The binder studied here covers a patch of β-sheet on the bacterial ribosomal silencing factor RsfS, along with neighbouring loops and helices. The patch mixes aromatic and aliphatic side chains with acidic ones.

The target sequence is: MDTEQLLKTITSVIEDLKGLEVLSINVENKNAFADYMVLCHGTSSAHVKGISDKIGLTLKKEHLLPLGVEGYNEGQWVLMDYDAVIVHIFTESIRDAYQLEDLYKTTVNRDEPCEKSE

The starting nanobody is: QVQLVESGGGLVQAGGSLRLSCAVSGRISASQALGWFRQAPGKEREFVATIQQSLGAPLYADSVKGRFTISRDTAKNMVFLQMNSLKIEDTALYYCAVLRPFSISPNINPDDVAYWGQGTQVTVSS

In silico complex, binder last:
């Protein structure tokens, strides 16, 4: 599954489950963890877990397992690492605590390259 | 297994600026945060700023909001603290820190830290 198809599949699942404020961000060359990030939030811990579950099941049918899933048990902020794509699913309270509204409107990558200072 | 090396501390006049750097050796996960704490003489270590590694979302203590900016380079495993409009009360030993995964409480405290650096001294004079 190429990256474009992976993004479309993840985004479609999130929209089907009524995930909120879905955003895909190209972070290639700005983030060492992925080429793209997909952000959304749910209305509750159960909603966040449900989105995560459906993404996992849908991609498993395509024989794609994540490299890692973190934060699932608490359901406040779930990270799903699909190598080229990292999915962030969080509650509204986490979105507010990190002031993520600003990130939704701009690039989320705030890396400053170190090569000039080193 | 994780080591943190701070640099960039020094003596600066009030109203001035400094930029701290921290190099992290070892593996950290996308779910962890890197950050800065500080300890003034006779006081406990206090939270200054963190940045979540994958998302790049920063958090700041109220006392430094608008004056300090945290940033990072995930490819080189580095975190930076740009400190502007420095005040005498900013004088402290500044520690780089790696936080435990998903340490996202608004009351970030030293118990949330998995690994500490040695610290770099920042002294603000009048």

Numbering runs sequentially along each chain and follows no antibody scheme. All structures and effects on binding described here are computational judgements from a prediction model, not measurements.

Initially, the binder's CDR1 places A30 against target F33 and S31 against target E70. In CDR2, Q53 also meets F33, S54 hydrogen-bonds to target N31 and H88, and L55 lies among target L39, W77, H88 and L103. Binder Q52, F102 and I104, the latter two in CDR3, gather around target W77. Substitutions are always in the binder, and each mutant is made from and compared with the baseline, the best design so far.

## Mutant 1: position 30

A30W reduces predicted binding. The CDR1 alanine rests against target F33, whereas the tryptophan mutant cannot be placed with confidence. Although an indole can stack on a phenyl ring, it probably needs more room than this site offers.

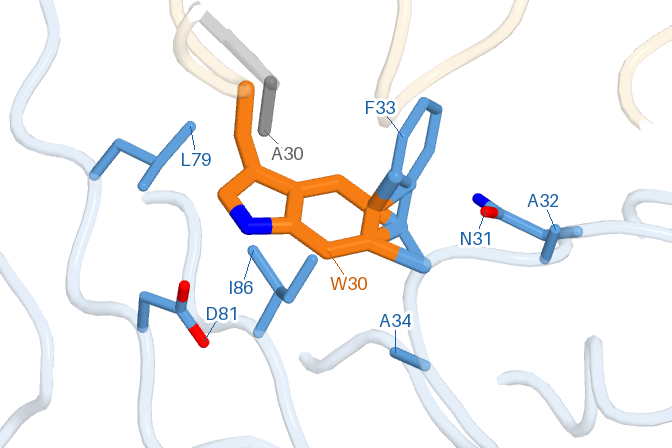
A30W near target F33, D81 and I86, with the old side chain in gray, the new in orange and target residues in blue. Only one of the repeated predictions is pictured each time, with dashes for its possible hydrogen bonds; the text counts only contacts that most of the models share.

## Mutant 2: CDR2 and CDR3

L55Y/G56D/L59V/F102L is predicted to be very harmful. No reliable complex emerges to replace the contacts of L55 and F102 around target W77, or of L59 with target Y98. Reshaping several hydrophobic contacts together may spoil the fit, but no single substitution can be blamed.

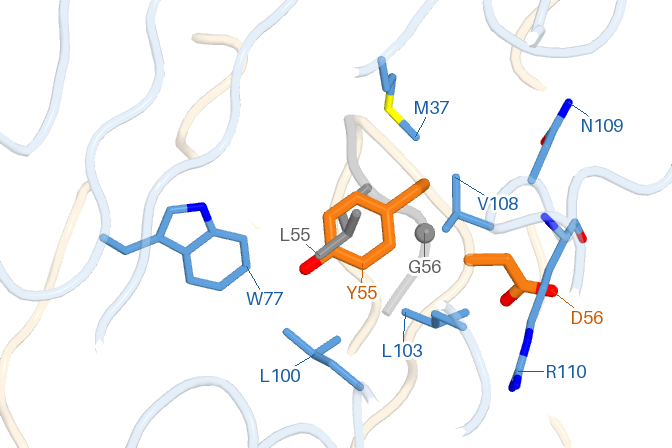
L55Y and G56D overlaid on the baseline pose, near target M37, W77 and L103.

## Mutant 3: all three CDRs

With A30P/S31N/G56R/F102L, predicted binding is much weaker. The set alters the CDR1 residues facing target F33 and E70, and removes the ring lying across target E70, G71, W77 and L79. The mutant's position is uncertain. It shares F102L with the previous mutant, which casts suspicion on that substitution without isolating it.

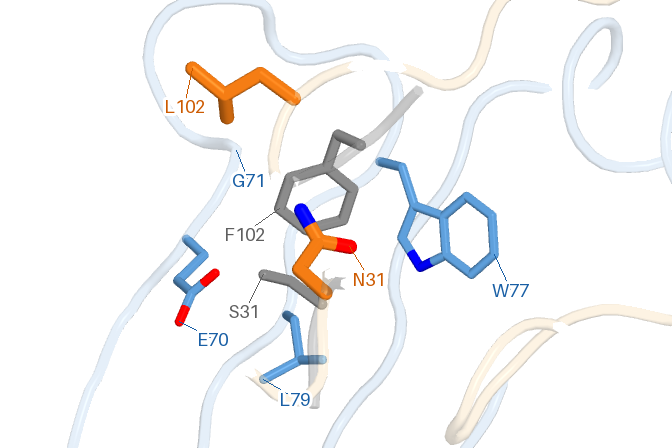
F102L and S31N overlaid on the baseline pose, beside target E70, W77 and L79.

## Mutant 4: position 54

S54Q alone sharply reduces predicted binding. The CDR2 serine makes a backbone hydrogen bond with target N31 and also bonds to H88, but with glutamine the model settles on no convincing arrangement. Glutamine can form hydrogen bonds too, so its length is the likelier problem.

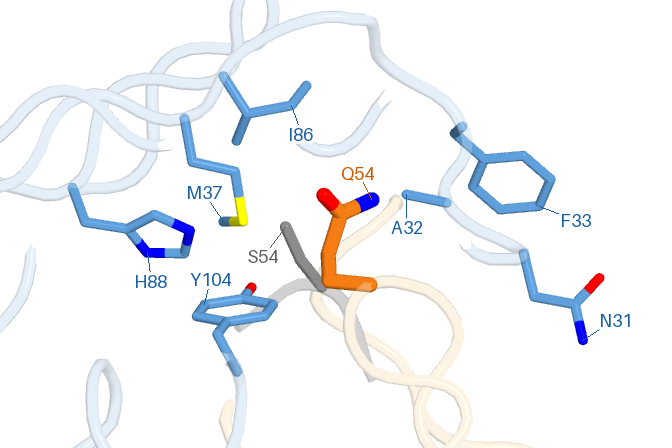
S54Q among target N31, F33, M37 and H88.

## Mutant 5: all three CDRs

Predicted binding falls steeply for S31D/S54Y/P58M/P101Y. Binder P58 and P101 only graze target Y98 and E70, respectively, while S31 and S54 make firmer contacts. An aspartate near E70 could be repelled, and tyrosine could crowd position 54, but there is no dependable structure in which to check either idea.

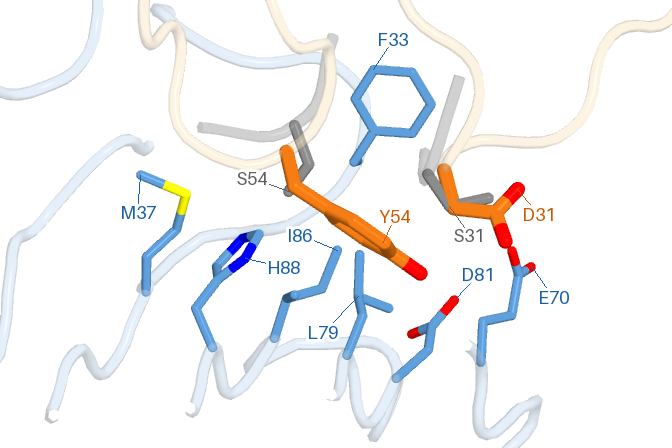
S54Y and S31D overlaid on the baseline pose, near target F33, E70 and H88.

## Mutant 6: position 101

P101S improves predicted binding and becomes the baseline. Where the CDR3 proline only brushes target E70, serine sits against it. Binder S31 gains target L79 and A57 gains W77, L55 trades L39 for M37, and L59 leaves Y98. Serine frees the backbone and offers a hydroxyl to an acidic neighbour, which may let the loops settle more favorably.

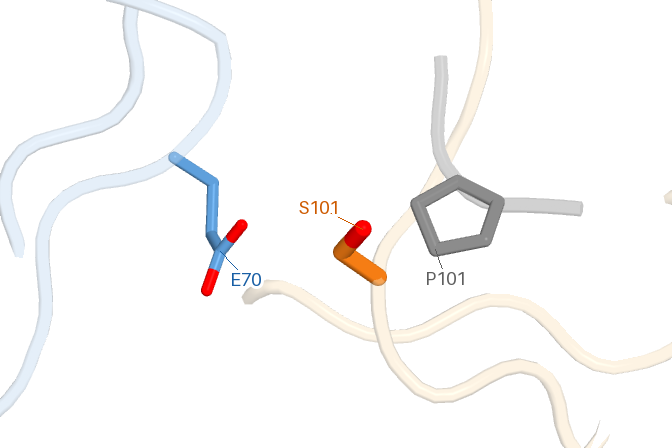
P101S beside target E70.

## Mutant 7: position 31

S31Y leaves predicted binding essentially unchanged, and it is not carried forward. Tyrosine keeps the serine's contacts with target E70 and L79 and reaches G68 as well. This CDR1 position evidently has room for a ring, but the added contact brings no clear benefit.

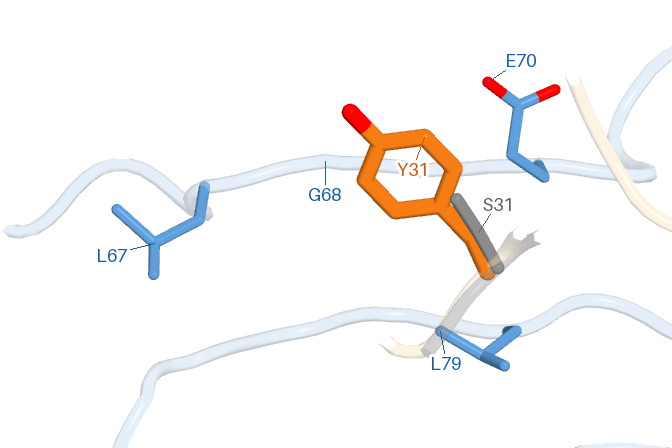
S31Y beside target G68, E70 and L79.

## Mutant 8: CDR1 and CDR2

S31F/S54P/L55S/G56T greatly weakens predicted binding. In the baseline, L55 nestles among target M37, W77, H88, F90 and Y104, and the mutant has no well-defined placement. Serine would fill that largely hydrophobic space poorly, and proline at 54 would remove a hydroxyl and constrain the loop. Given the tolerance for tyrosine at 31, these CDR2 changes seem the likelier cause.

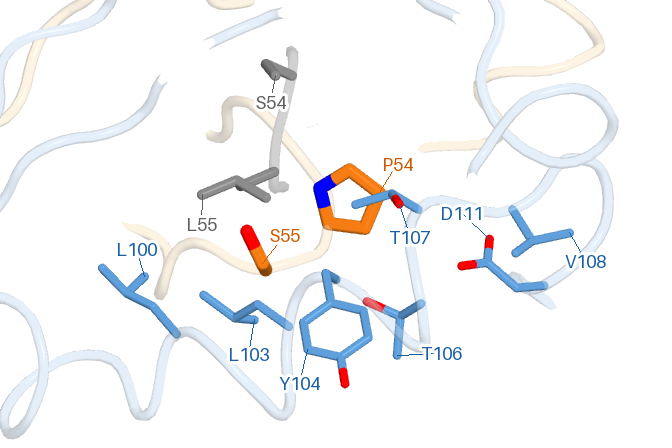
L55S and S54P overlaid on the baseline pose, near target L100, L103 and Y104.

## Mutant 9: CDR1 and CDR3

I28V/A30P/N107D/D111G is predicted to be helpful, and all four substitutions enter the baseline. P30 keeps the alanine's contacts with target F33 and I86 and adds D81. Position 28 still only skims F33, and positions 107 and 111 make no lasting target contact. A compact proline may fit snugly and stiffen CDR1, although the gain belongs to the whole set. Its presence here also shows that A30P, part of mutant 3, is not inherently harmful.

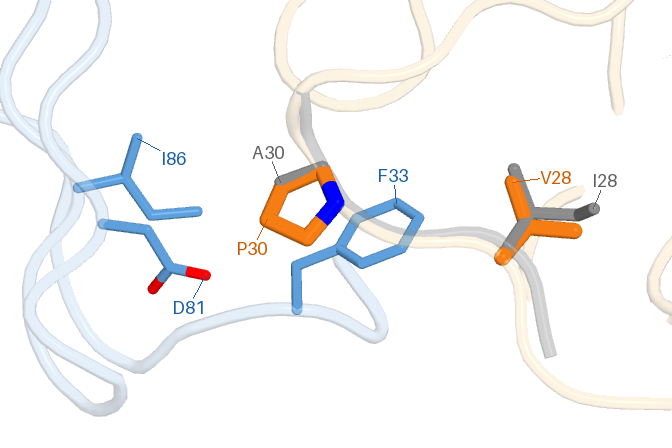
A30P and I28V near target F33, D81 and I86.

## Mutant 10: all three CDRs

For S29P/P30V/S54D/S101D, predicted binding is greatly reduced. The substitutions move the proline within CDR1, beside target F33, and put carboxylates in place of the serines facing target H88 and E70. No trustworthy complex results. Repulsion between binder D101 and target E70 is one plausible contributor.

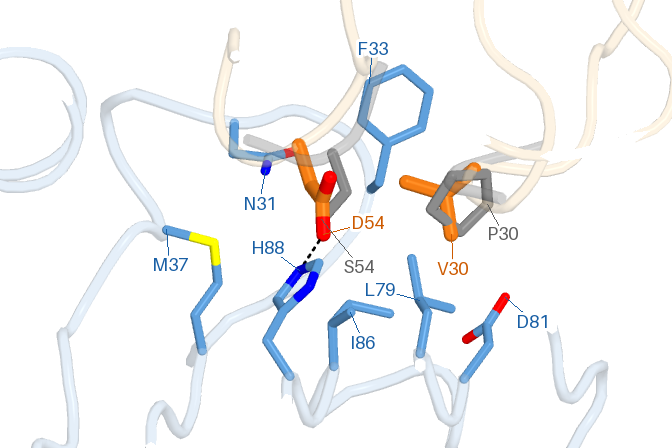
S54D and P30V near target F33, D81 and H88.

## Mutant 11: CDR2 and CDR3

I51S/L55F/S101D/F102Y also makes predicted binding far weaker, and its orientation on the target is unresolved. An acid is again introduced at the position facing target E70, while both L55 and F102, which flank target W77, grow larger. Binder I51 has no stable target contact, so any effect of replacing it would probably come through the nanobody's fold.

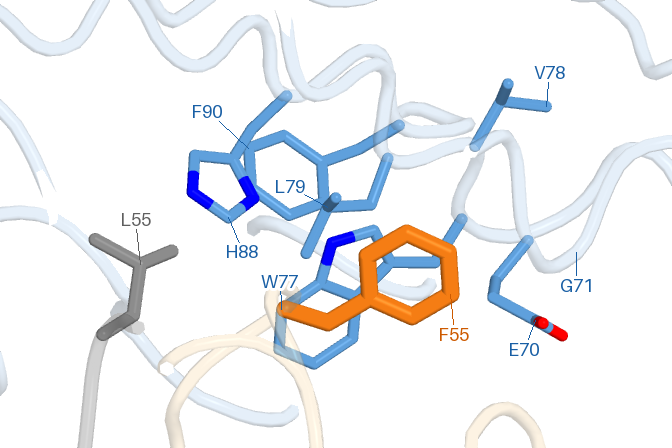
L55F overlaid on the baseline pose, near target W77, H88 and F90.

## Mutant 12: CDR2 and CDR3

Q52I/G56V/S101Y/F102I is predicted to do substantial harm. Baseline Q52 and F102 both lean on target W77, S101 meets E70, and G56 lightly touches target L103 and T107. None of these contacts can be confirmed in the mutant. Greater hydrophobicity is apparently not enough, perhaps because β-branched residues fit poorly in place of a flexible glycine and a flat ring.

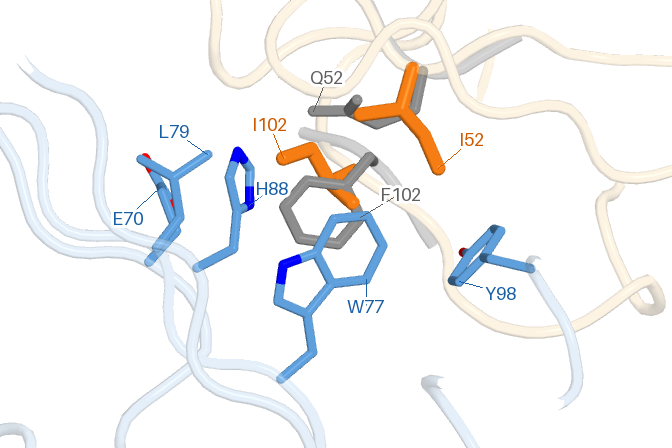
F102I and Q52I around target W77, L79 and Y98.

## Mutant 13: position 54

S54L strongly reduces predicted binding. Leucine does find a place against target F33, M37, I86 and H88, but the serine's hydrogen bonds to N31 and H88 disappear. Elsewhere, binder P30 loses target D81, A57 gains Y98, and S101 exchanges packing for a hydrogen bond with E70. The new hydrophobic contacts seem not to repay the cost of accommodating a larger residue without a hydroxyl.

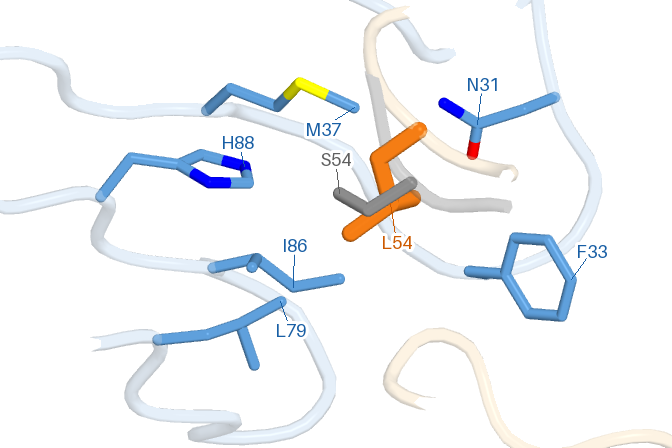
S54L among target F33, M37, I86 and H88.

## Mutant 14: all three CDRs

Predicted binding is stronger with S29L/L34V/Q53W/N109S, which becomes the baseline. The substituted residues themselves hardly engage the target: W53 touches target F33 less than glutamine does, L29 loses the serine's faint contact with it, and positions 34 and 109 have no steady contact. Meanwhile, binder S54 gives up its backbone bond to target N31 and packs against F33, S101 hydrogen-bonds to E70, and F102 regains contact with E70. The benefit may therefore come indirectly through loop shape, and cannot be assigned to one substitution.

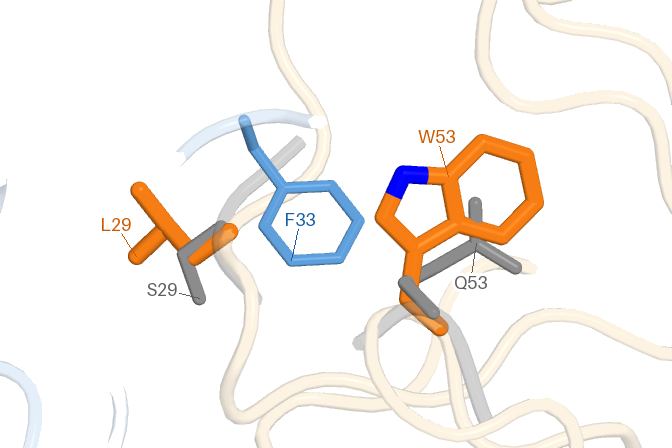
Q53W and S29L near target F33.

## Mutant 15: CDR1 and CDR2

S31G/S54Y/L55W/A57K causes a large drop in predicted binding. In the baseline, S31 meets target E70 and L79, S54 meets F33, L55 meets W77, F90 and L100, and A57 meets W77 and Y98. Enlarging all three CDR2 residues probably overfills the interface, though the modelled complex is too uncertain to show it.

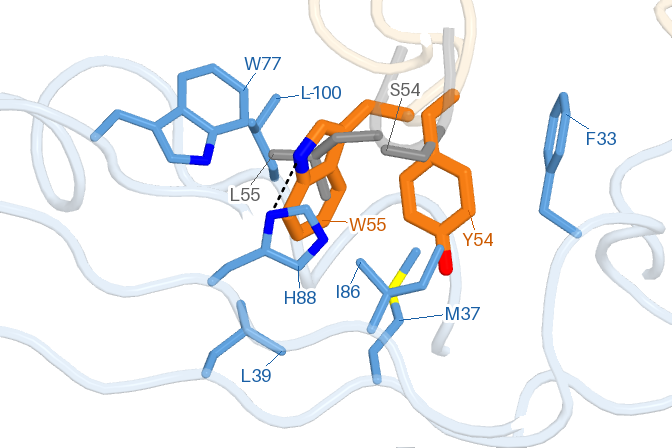
L55W and S54Y near target F33, W77, H88 and L100.

## Mutant 16: CDR1 and CDR3

With S31T/F102E/S103M/I104T, predicted binding is much reduced and no credible docking remains. Binder F102 normally covers target E70, W77 and L79, and I104 covers Q76 and W77, while S103 just reaches Y98. Glutamate and threonine would supply less nonpolar surface, and the glutamate would bring a like charge toward E70.

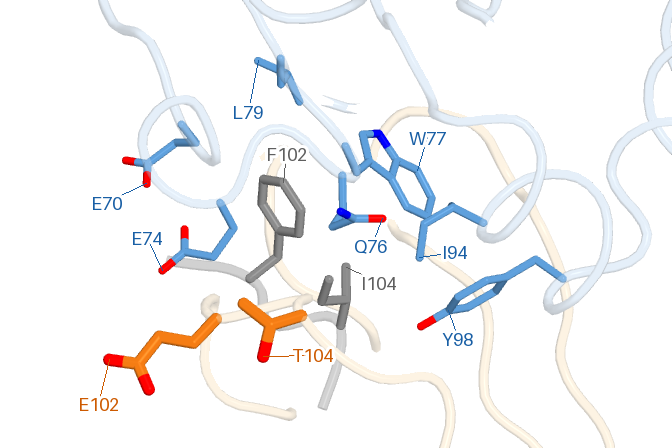
I104T and F102E near target E70, Q76, W77 and L79.

## Mutant 17: CDR2 and CDR3

L55G/P58F/F102N/I104N is predicted to be severely harmful. It strips three hydrophobic side chains from around target W77, and the model cannot position the result reliably. A phenylalanine at 58, where proline scarcely reaches target Y98, evidently does not compensate.

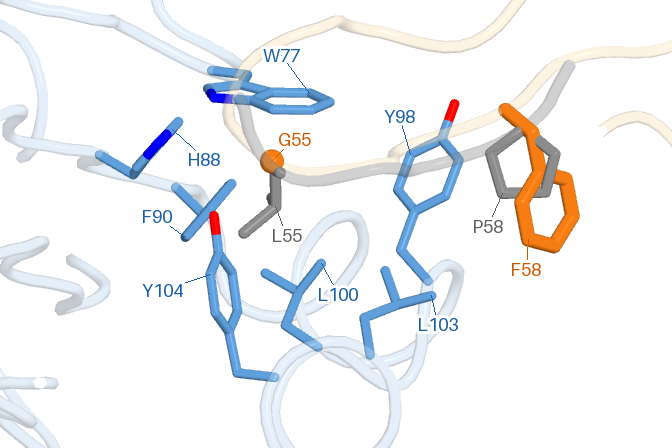
L55G and P58F overlaid on the baseline pose, near target W77, F90 and Y98.

## Mutant 18: position 54

S54D weakens predicted binding, and the baseline stands. Aspartate contacts target M37 and H88 and hydrogen-bonds to the latter, but the serine's contact with F33 goes, as does the bond between binder S101 and target E70. One attractive local bond may thus come at the expense of the fit elsewhere.

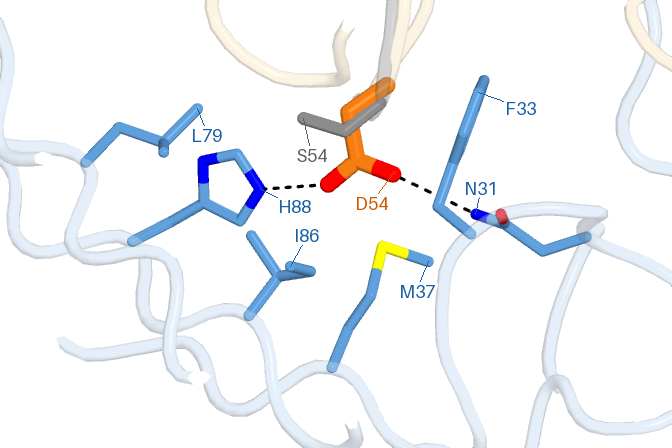
S54D near target F33, M37 and H88.

## The resulting design

The best design overall is mutant 14, which combines P101S, I28V/A30P/N107D/D111G and S29L/L34V/Q53W/N109S. Its interface is modelled with confidence, and its predicted binding is far stronger than that of the starting nanobody.

Its sequence is: QVQLVESGGGLVQAGGSLRLSCAVSGRVLPSQAVGWFRQAPGKEREFVATIQWSLGAPLYADSVKGRFTISRDTAKNMVFLQMNSLKIEDTALYYCAVLRSFSISPDISPGDVAYWGQGTQVTVSS

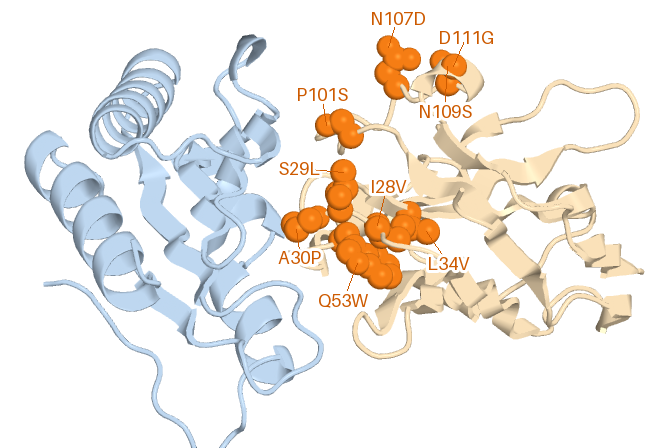
The final complex, with the target in pale blue, the binder in pale orange and side chains that differ from the start as orange spheres.

## What the predictions favor

The predictions favor a binder that surrounds target W77, here with Q52, L55, A57, F102 and I104. Leucine at 55 also reaches target F90 and L100, phenylalanine at 102 spans E70 and L79, and isoleucine at 104 extends to Q76. Every mutant altering these three hydrophobic residues fares much worse, so they are best retained, although none is tested alone.

Around target F33, compact side chains are preferred. Binder position 30 accepts alanine or proline but not tryptophan, and framework T74 and A75 support this edge against target F33 and N31. Position 54 favors serine, since glutamine, leucine and aspartate each reduce predicted binding on their own.

Beside target E70, the predictions favor serine over proline at binder position 101, where it ultimately forms a hydrogen bond, while position 31 accepts serine or tyrosine. The changes to avoid are added bulk at 30 and 54 and, on less direct evidence, acids facing E70 and the loss of nonpolar cover over W77. Extra contacts alone do not ensure stronger predicted binding, whereas substitutions that scarcely touch the target can together improve it.